# Editing a nanobody against the DNA polymerase III chi subunit

The target is the chi subunit of DNA polymerase III, the enzyme that copies the bacterial chromosome, here from Betaproteobacteria. The site combines helix and loop residues, several of them aromatic, with polar side chains alongside.

Target sequence: MTRIDFYTNVAQPQEFACKLAATVFRKQERLLVWLEDERAFDTFSNRLWCIADTQFIAHCRLDAAEAAQTPIWLTTALPTELQHPVLLNLGPELPPAPAQFSRILEIVGTDEAALDTARHRFKAYRALGYAIQHHDMSHK

Starting nanobody sequence: QLQLVESGGGLVQAGGSLRLSCTASGSRVPMGWFRQGPGKEREFVAYISPSGNSTYYADSVKGRFTISRDNAKNTLYLQMNSLKSEDTAVYYCAANMILYYPATVWGKGTRVTVSS

A model of the two together, with the target as the first chain:
Amino acid sequence: MTRIDFYTNVAQPQEFACKLAATVFRKQERLLVWLEDERAFDTFSNRLWCIADTQFIAHCRLDAAEAAQTPIWLTTALPTELQHPVLLNLGPELPPAPAQFSRILEIVGTDEAALDTARHRFKAYRALGYAIQHHDMSHK
Amino acid sequence: QLQLVESGGGLVQAGGSLRLSCTASGSRVPMGWFRQGPGKEREFVAYISPSGNSTYYADSVKGRFTISRDNAKNTLYLQMNSLKSEDTAVYYCAANMILYYPATVWGKGTRVTVSS
């Protein structure tokens, strides 16, 4: 059963997204990151490679030949029949076929446009009957 | 079970070259090199895909270091050219396993000292 996790009041969404990816890896779960376009893809990929930490966290494009051997997948186009990875939604909208994911992670920045988008997504997930957990990051 | 053993570290003069090796006892997996300089945190150096066809480098080593692999010998390499004193570090080989769950495997490290 797919669970939705909303992380709100995130001051630095791009940095937080990389920290979430590392957390999912440390919890030994497969992660797919959906990005809105190729520029966003490259920006996230470069940040993930260059974040200093104690973990080597390899990633590749979802359709790459090495995807089966790689713990984190990046894509700009979501398929509909995945075997329950965690989704980090950095894409432009609600993911199609949400049930293919074990969890969906939503990051909400602090600006008004981000808040409006998050309200619409929250209502859409509720209307589809998904359980939603809220994580207030205002003290982080 | 995957085991990683680094070799090839040593003392080298600035401007010189050194080649590190890492033997892996396992499947074709994503691999990389990290380093930890004196009093510093471990940092990313380079990545190579399981096939060897894709690579990525930290900005600090681009153009000077080359990562490669020989899958027939299960060996990862790091060719280090134009060495600088700030390249002095313990160099670690790393791999990701995903057979049952994602995990990182680390080698024990090999020391590189660059003298001026």

Numbering runs sequentially along each chain and follows no antibody scheme. All complexes are models, so the outcomes drawn from them are predictions rather than measurements.

At the start, target Phe56 lies against binder Phe34, Tyr47, Ala94, Asn96, Thr104 and Trp106, while target Trp49 meets binder Phe44, Tyr47 and Tyr56. Each mutant is compared with the best design so far, called the parent sequence.

## G32Y

G32Y sharply decreases predicted affinity. Binder Gly32 only grazes target Phe56, and with tyrosine in its place the nanobody has no reliable modeled position. Glycine has no side chain, so the added ring probably crowds the space that Phe56 occupies. The parent sequence keeps Gly32.

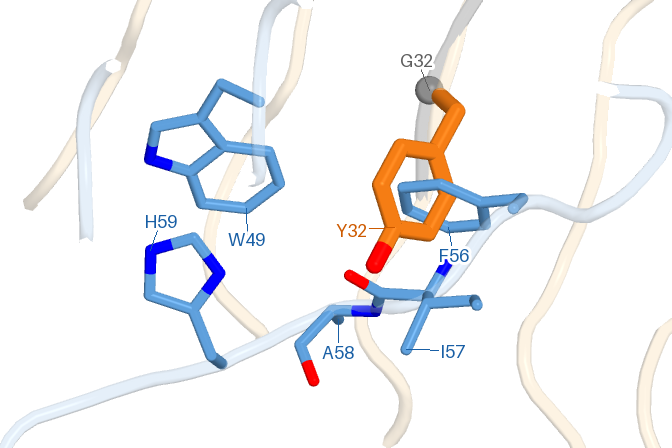
G32Y is overlaid on the parent's pose near target Trp49, Phe56 and Ala58, with the old residue gray, the new one orange and target residues blue. Only one of the repeated predictions is pictured each time, with dashes for its possible hydrogen bonds; only those that persist from model to model count as bonds in the text.

## Y101G+P102G+A103L+T104D

With Y101G+P102G+A103L+T104D, predicted affinity decreases. These binder residues belong to CDR3, the third binding loop. In the parent, Tyr101 rests against target Gln28, while Pro102 and Ala103 brush target Gln28 and Phe25, respectively. Binder Thr104 contacts target Phe25 and Phe56 and hydrogen-bonds to the Phe56 backbone.

The mutant's placement is uncertain. The glycines may loosen the loop, and aspartate brings charge beside aromatic rings, but no single edit can be blamed. None is kept.

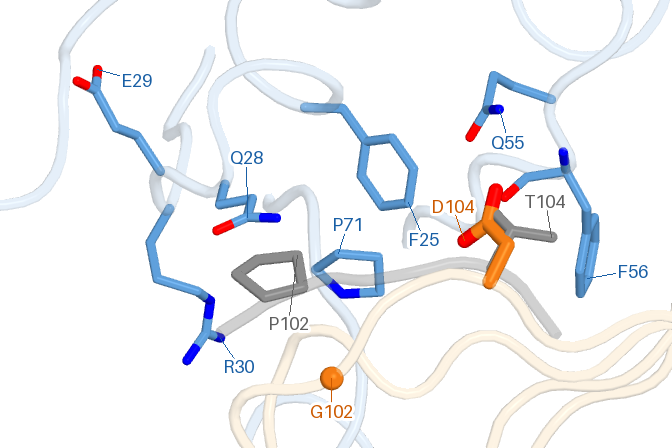
T104D and P102G are overlaid on the parent's pose near target Phe25, Gln28 and Phe56.

## T104L

T104L causes a large decrease in predicted affinity. Threonine offers target Phe25 and Phe56 a compact side chain with a hydroxyl, whereas leucine is longer and entirely nonpolar. No dependable complex emerges for the mutant. The extra bulk may fit poorly, and the hydrogen bond to the target backbone may suffer. Binder Thr104 stays.

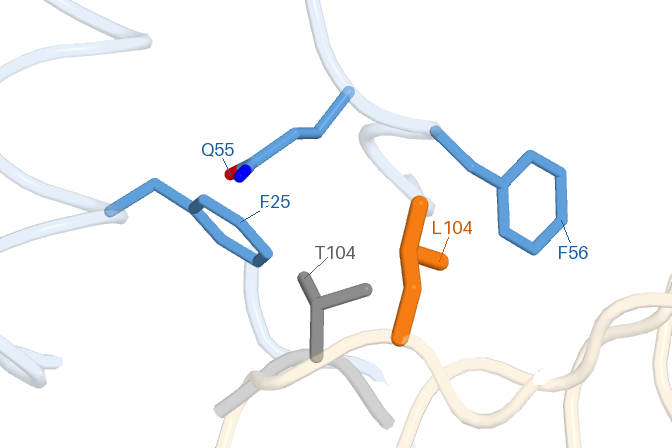
T104L is shown with target Phe25, Gln55 and Phe56.

## G32A+P50S+Y56N+A95F

Predicted affinity decreases steeply for G32A+P50S+Y56N+A95F. In the parent, binder Gly32 and Ala95 lightly touch target Phe56, binder Pro50 meets target Glu66 and Gln69, and binder Tyr56 lies against target Trp49.

The mutant cannot be placed with confidence. It adds bulk near Phe56 while replacing contacting rings with small polar groups, and either change could be costly. All four edits are discarded.

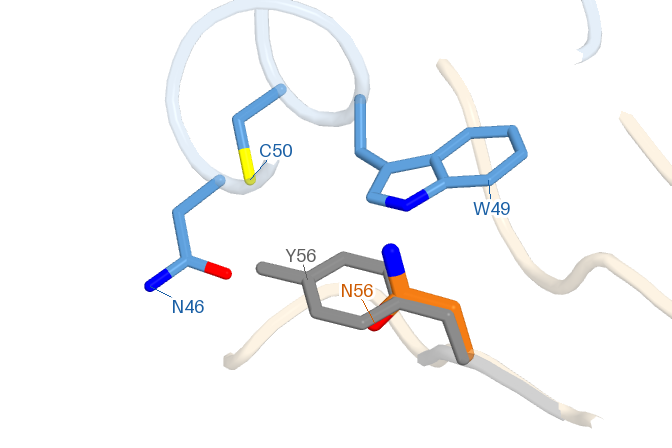
Y56N is overlaid on the parent's pose beside target Asn46, Trp49 and Cys50.

## T104D

On its own, T104D greatly decreases predicted affinity. Binder Thr104's contacts with target Phe25 and Phe56 give way to an unresolved binding arrangement. Aspartate is close to threonine in size, so the likely cost is taking a charge out of water and placing it between nonpolar rings. The earlier mutant containing T104D suffers less, which suggests that the surrounding loop matters. The parent sequence is unchanged.

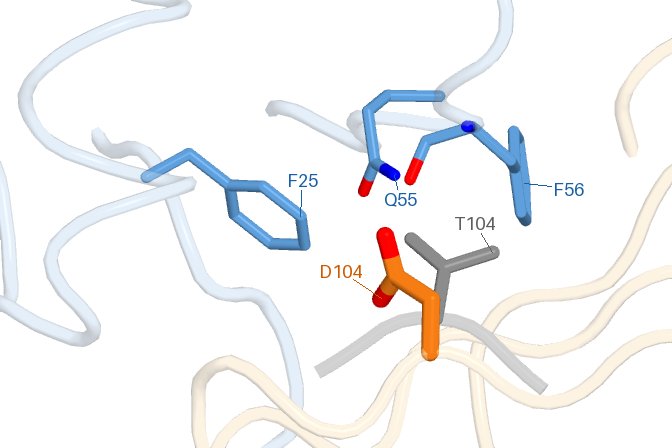
T104D is overlaid on the parent's pose near target Phe25, Gln55 and Phe56.

## M97D

M97D increases predicted affinity. Neither methionine nor aspartate at this CDR3 position makes a lasting contact with the target, and elsewhere binder Trp106 loses its contact with target Phe56. The contacts do not explain the gain, although a charge should be easier to accommodate away from the interface. M97D enters the parent sequence.

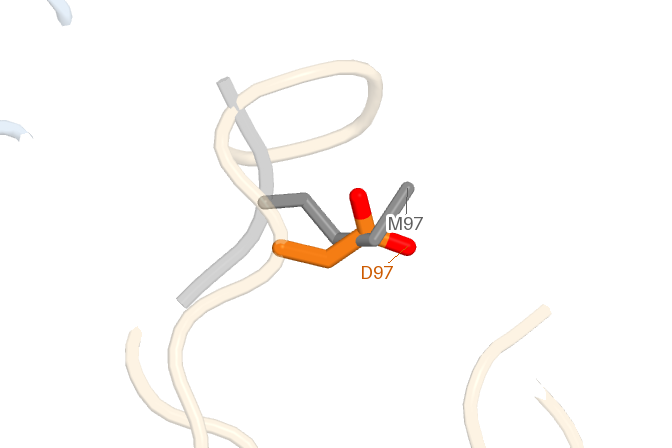
M97D is shown with no target residue near enough to draw.

## M31I+Y47M+S49K+P50T

A large decrease in predicted affinity follows M31I+Y47M+S49K+P50T. The nanobody adopts a different pose. Binder Ile31 touches target Phe56 more fully than methionine does, and Met47 retains tyrosine's contacts with target Trp49 and Phe56.

However, binder Ser49 and Pro50 both contact target Glu66 in the parent, with Pro50 also reaching Gln69. Lys49 only skims Gln69, and Thr50 has no steady partner. Losing this edge of the interface may contribute, but the edits are not tested separately. The set is dropped.

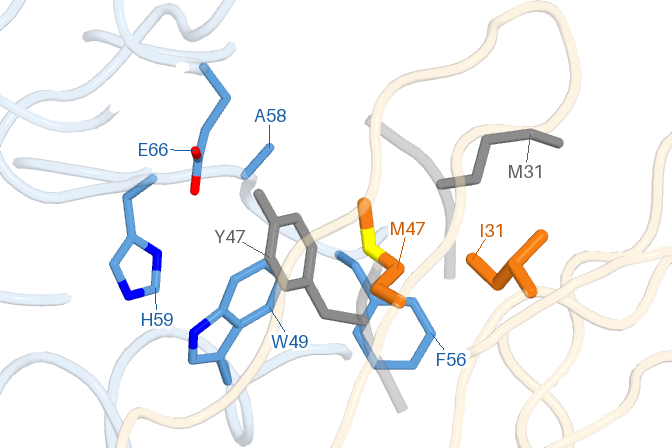
Y47M and M31I are shown with target Trp49, Phe56, Ala58 and Glu66.

## N96A

N96A decreases predicted affinity. Binder Asn96 contacts target Phe25, Phe56, Ala58 and Pro71 and hydrogen-bonds to the backbone of Phe56 and Ala58. Alanine lacks the amide, makes none of those bonds and touches target Trp49 and Phe56 in a shifted pose.

Binder Pro30 moves from target Ala58 and Gln69 to Trp49, binder Phe44 leaves Trp49, and binder Phe34 gains target Asp53 and Thr54. Asn96 therefore seems to help position this parent, and it is retained.

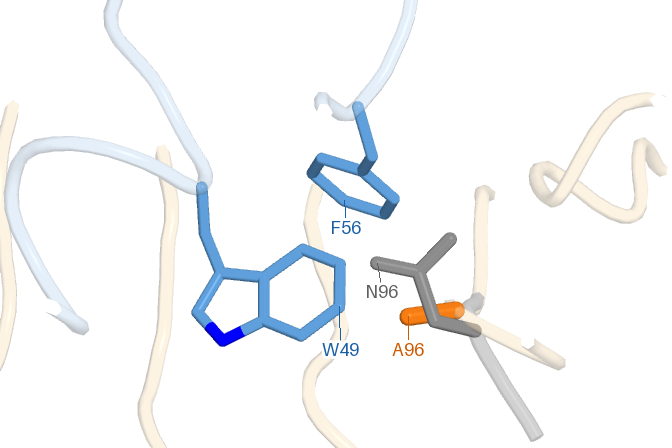
N96A is shown near target Trp49 and Phe56, with the parent overlaid on the new pose.

## Y100P

With Y100P, predicted affinity increases. Neither residue at binder position 100 touches the target consistently. Nearby Pro102, however, gains contacts with target Phe25 and Arg30, and binder Tyr47 reaches target Ala58. Proline restricts the backbone and may hold CDR3 in a shape that presents its neighbors better. The parent sequence now carries M97D+Y100P.

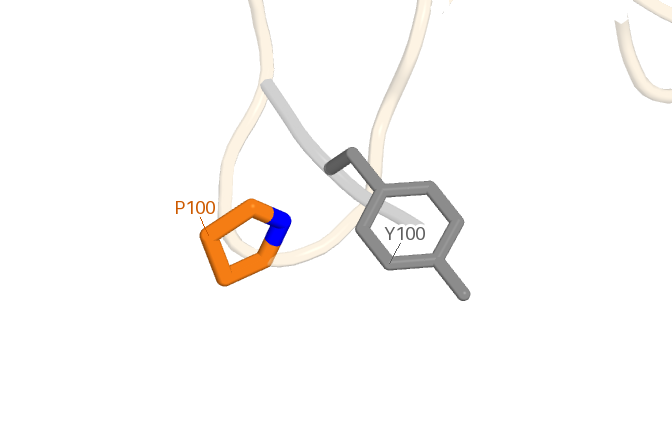
Y100P is shown with the parent overlaid on the new pose and no target residue close enough to draw.

## V29N+N96A+L99R+T104S

The mutant V29N+N96A+L99R+T104S shows increased predicted affinity. Binder positions 29 and 99 become polar and lack steady target contacts both before and after. Binder Ala96 gives up asparagine's hydrogen bonds and its contact with target Phe25, but stays against Phe56 and Pro71. Binder Ser104 no longer packs against target Phe56, yet keeps the bond to its backbone and the contact with Phe25. Elsewhere, binder Pro102 gains target Glu29 and binder Tyr47 loses target Ala58.

N96A is thus unfavorable alone in an earlier parent but acceptable here. Pro100 or the accompanying edits may compensate, and the gain cannot be assigned to any one change. All four join the parent sequence.

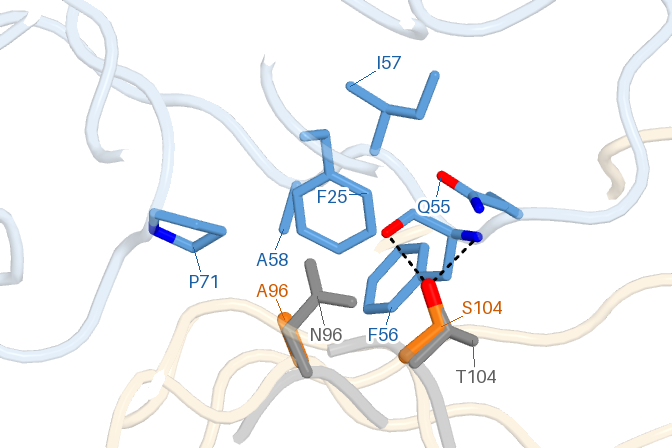
N96A and T104S are shown with target Phe25, Phe56, Ala58 and Pro71.

## A94I

A94I strongly decreases predicted affinity. Both side chains, at the base of CDR3, contact target Phe56. With isoleucine, though, binder Ser104 loses its hydrogen bond to the Phe56 backbone, and binder Trp106 loses its packing against that residue. The larger, branched side chain probably wedges these partners apart, so added hydrophobic surface brings no benefit. Ala94 is kept.

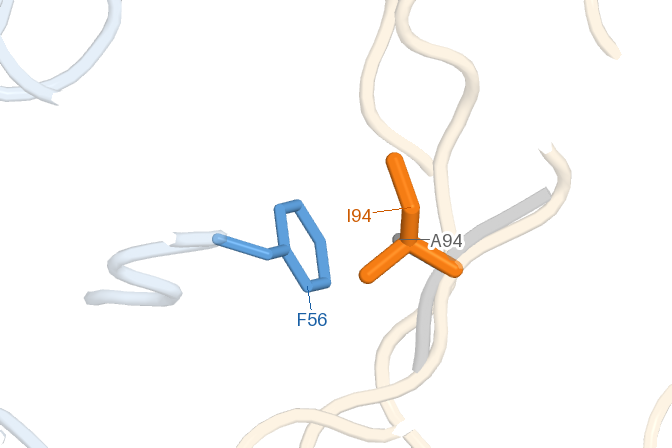
A94I is shown beside target Phe56.

## N53S

Predicted affinity is essentially unchanged by N53S. This position in the binder's second binding loop, CDR2, has no persistent target contact with either small polar residue. Binder Pro102 loses its contact with target Glu29 at no evident cost. The parent sequence retains Asn53.

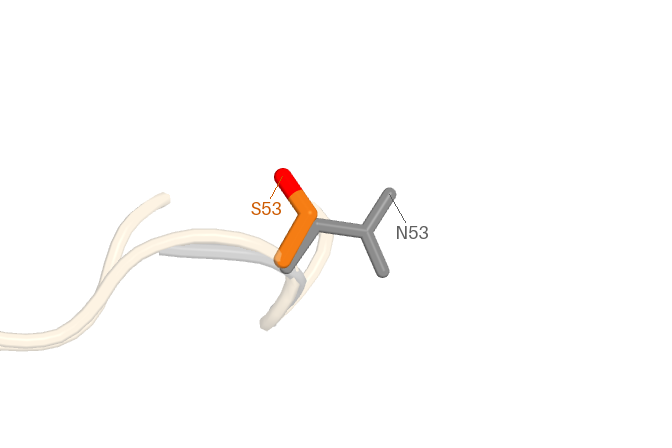
N53S is shown with no target residue within drawing range.

## P30T

P30T brings a steep decrease in predicted affinity. Pro30, in the binder's first binding loop, rests against target Ala58 and Gln69. Threonine keeps Ala58 but exchanges Gln69 for Phe56, and binder Ser104 loses target Phe25.

New contacts also appear: the backbone of binder Arg28 hydrogen-bonds to target Gln69, and binder Ile98 reaches target Thr70. Proline's shape and rigidity may be worth more than these additions. The edit is rejected.

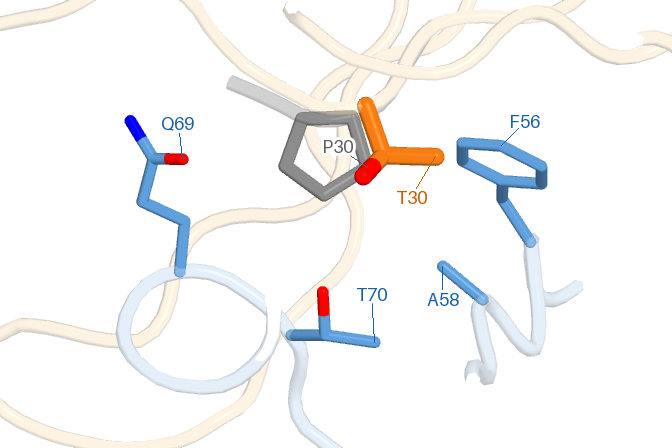
P30T is shown with target Phe56, Ala58, Gln69 and Thr70.

## Y47T

Predicted affinity decreases with Y47T. Binder residue 47 still touches target Trp49 and Phe56, so the identity of its partners does not explain the result. A broad tyrosine ring plausibly covers these aromatic side chains better than a short threonine can. Tyr47 remains.

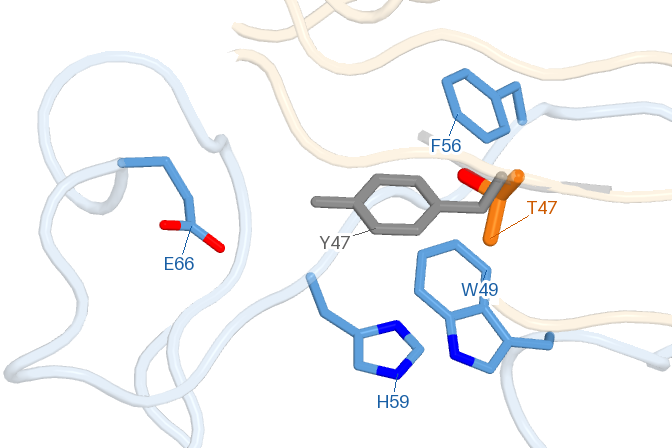
Y47T is shown with target Trp49, Phe56, His59 and Glu66.

## P50K

P50K greatly decreases predicted affinity. Binder Pro50 sits against target Glu66, and the lysine mutant yields no trustworthy pose. Although lysine could in principle pair with glutamate, the compact, rigid proline may matter more for the shape and fit of CDR2. The parent sequence keeps Pro50.

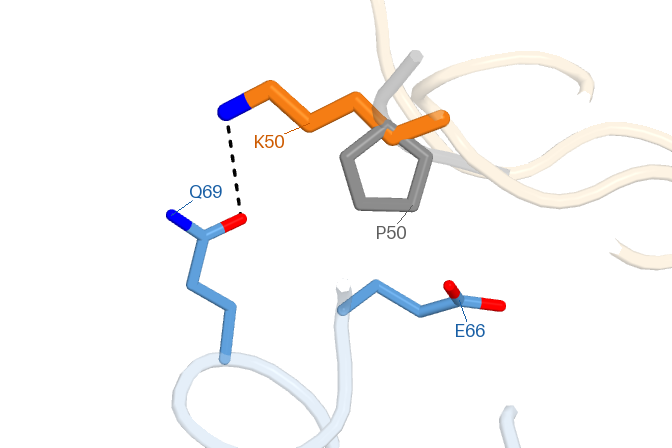
P50K is shown with target Glu66 and Gln69.

## V29N+N96A+M97D+L99R+Y100P+T104S

The best design overall carries these six edits. Its predicted affinity is far above that of the starting nanobody, and its interface is modeled with confidence.

Final sequence: QLQLVESGGGLVQAGGSLRLSCTASGSRNPMGWFRQGPGKEREFVAYISPSGNSTYYADSVKGRFTISRDNAKNTLYLQMNSLKSEDTAVYYCAAADIRPYPASVWGKGTRVTVSS

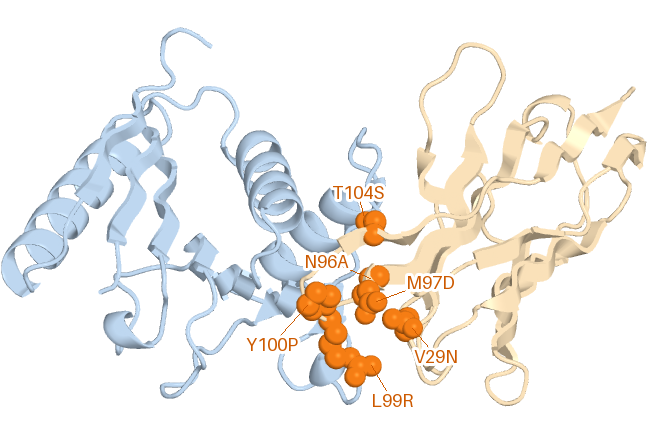
The final complex shows the target in pale blue and the binder in pale orange, with side chains that differ from the start as orange spheres.

## What this target wants from a binder

The predictions favor aromatic cover for the target's own aromatic residues. Binder Phe34, Tyr47 and Trp106 surround target Phe56, while binder Phe44, Tyr47 and Tyr56 meet target Trp49. Small residues complete the fit around Phe56: glycine at binder position 32, alanine at 94 and, in the final context, alanine at 96. Position 104 suits serine or threonine, which hydrogen-bond to the target backbone. Further hydrogen bonds join binder Tyr56 to target Asn46 and binder Trp106 to the backbone of target Thr54.

Around this center, the models favor prolines at binder positions 30, 50 and 100. Binder Ile98 covers target Gln69 and Pro71, and binder Pro102 lies against target Phe25, Gln28, Glu29, Arg30 and Pro71. Polar or charged residues are accommodated at binder positions 29, 53, 97 and 99, which make no steady contact.

For predicted affinity, the changes to avoid are added bulk at binder positions 32, 94 and 104, negative charge at 104, loss of the ring at 47, and replacement of Pro30 or Pro50.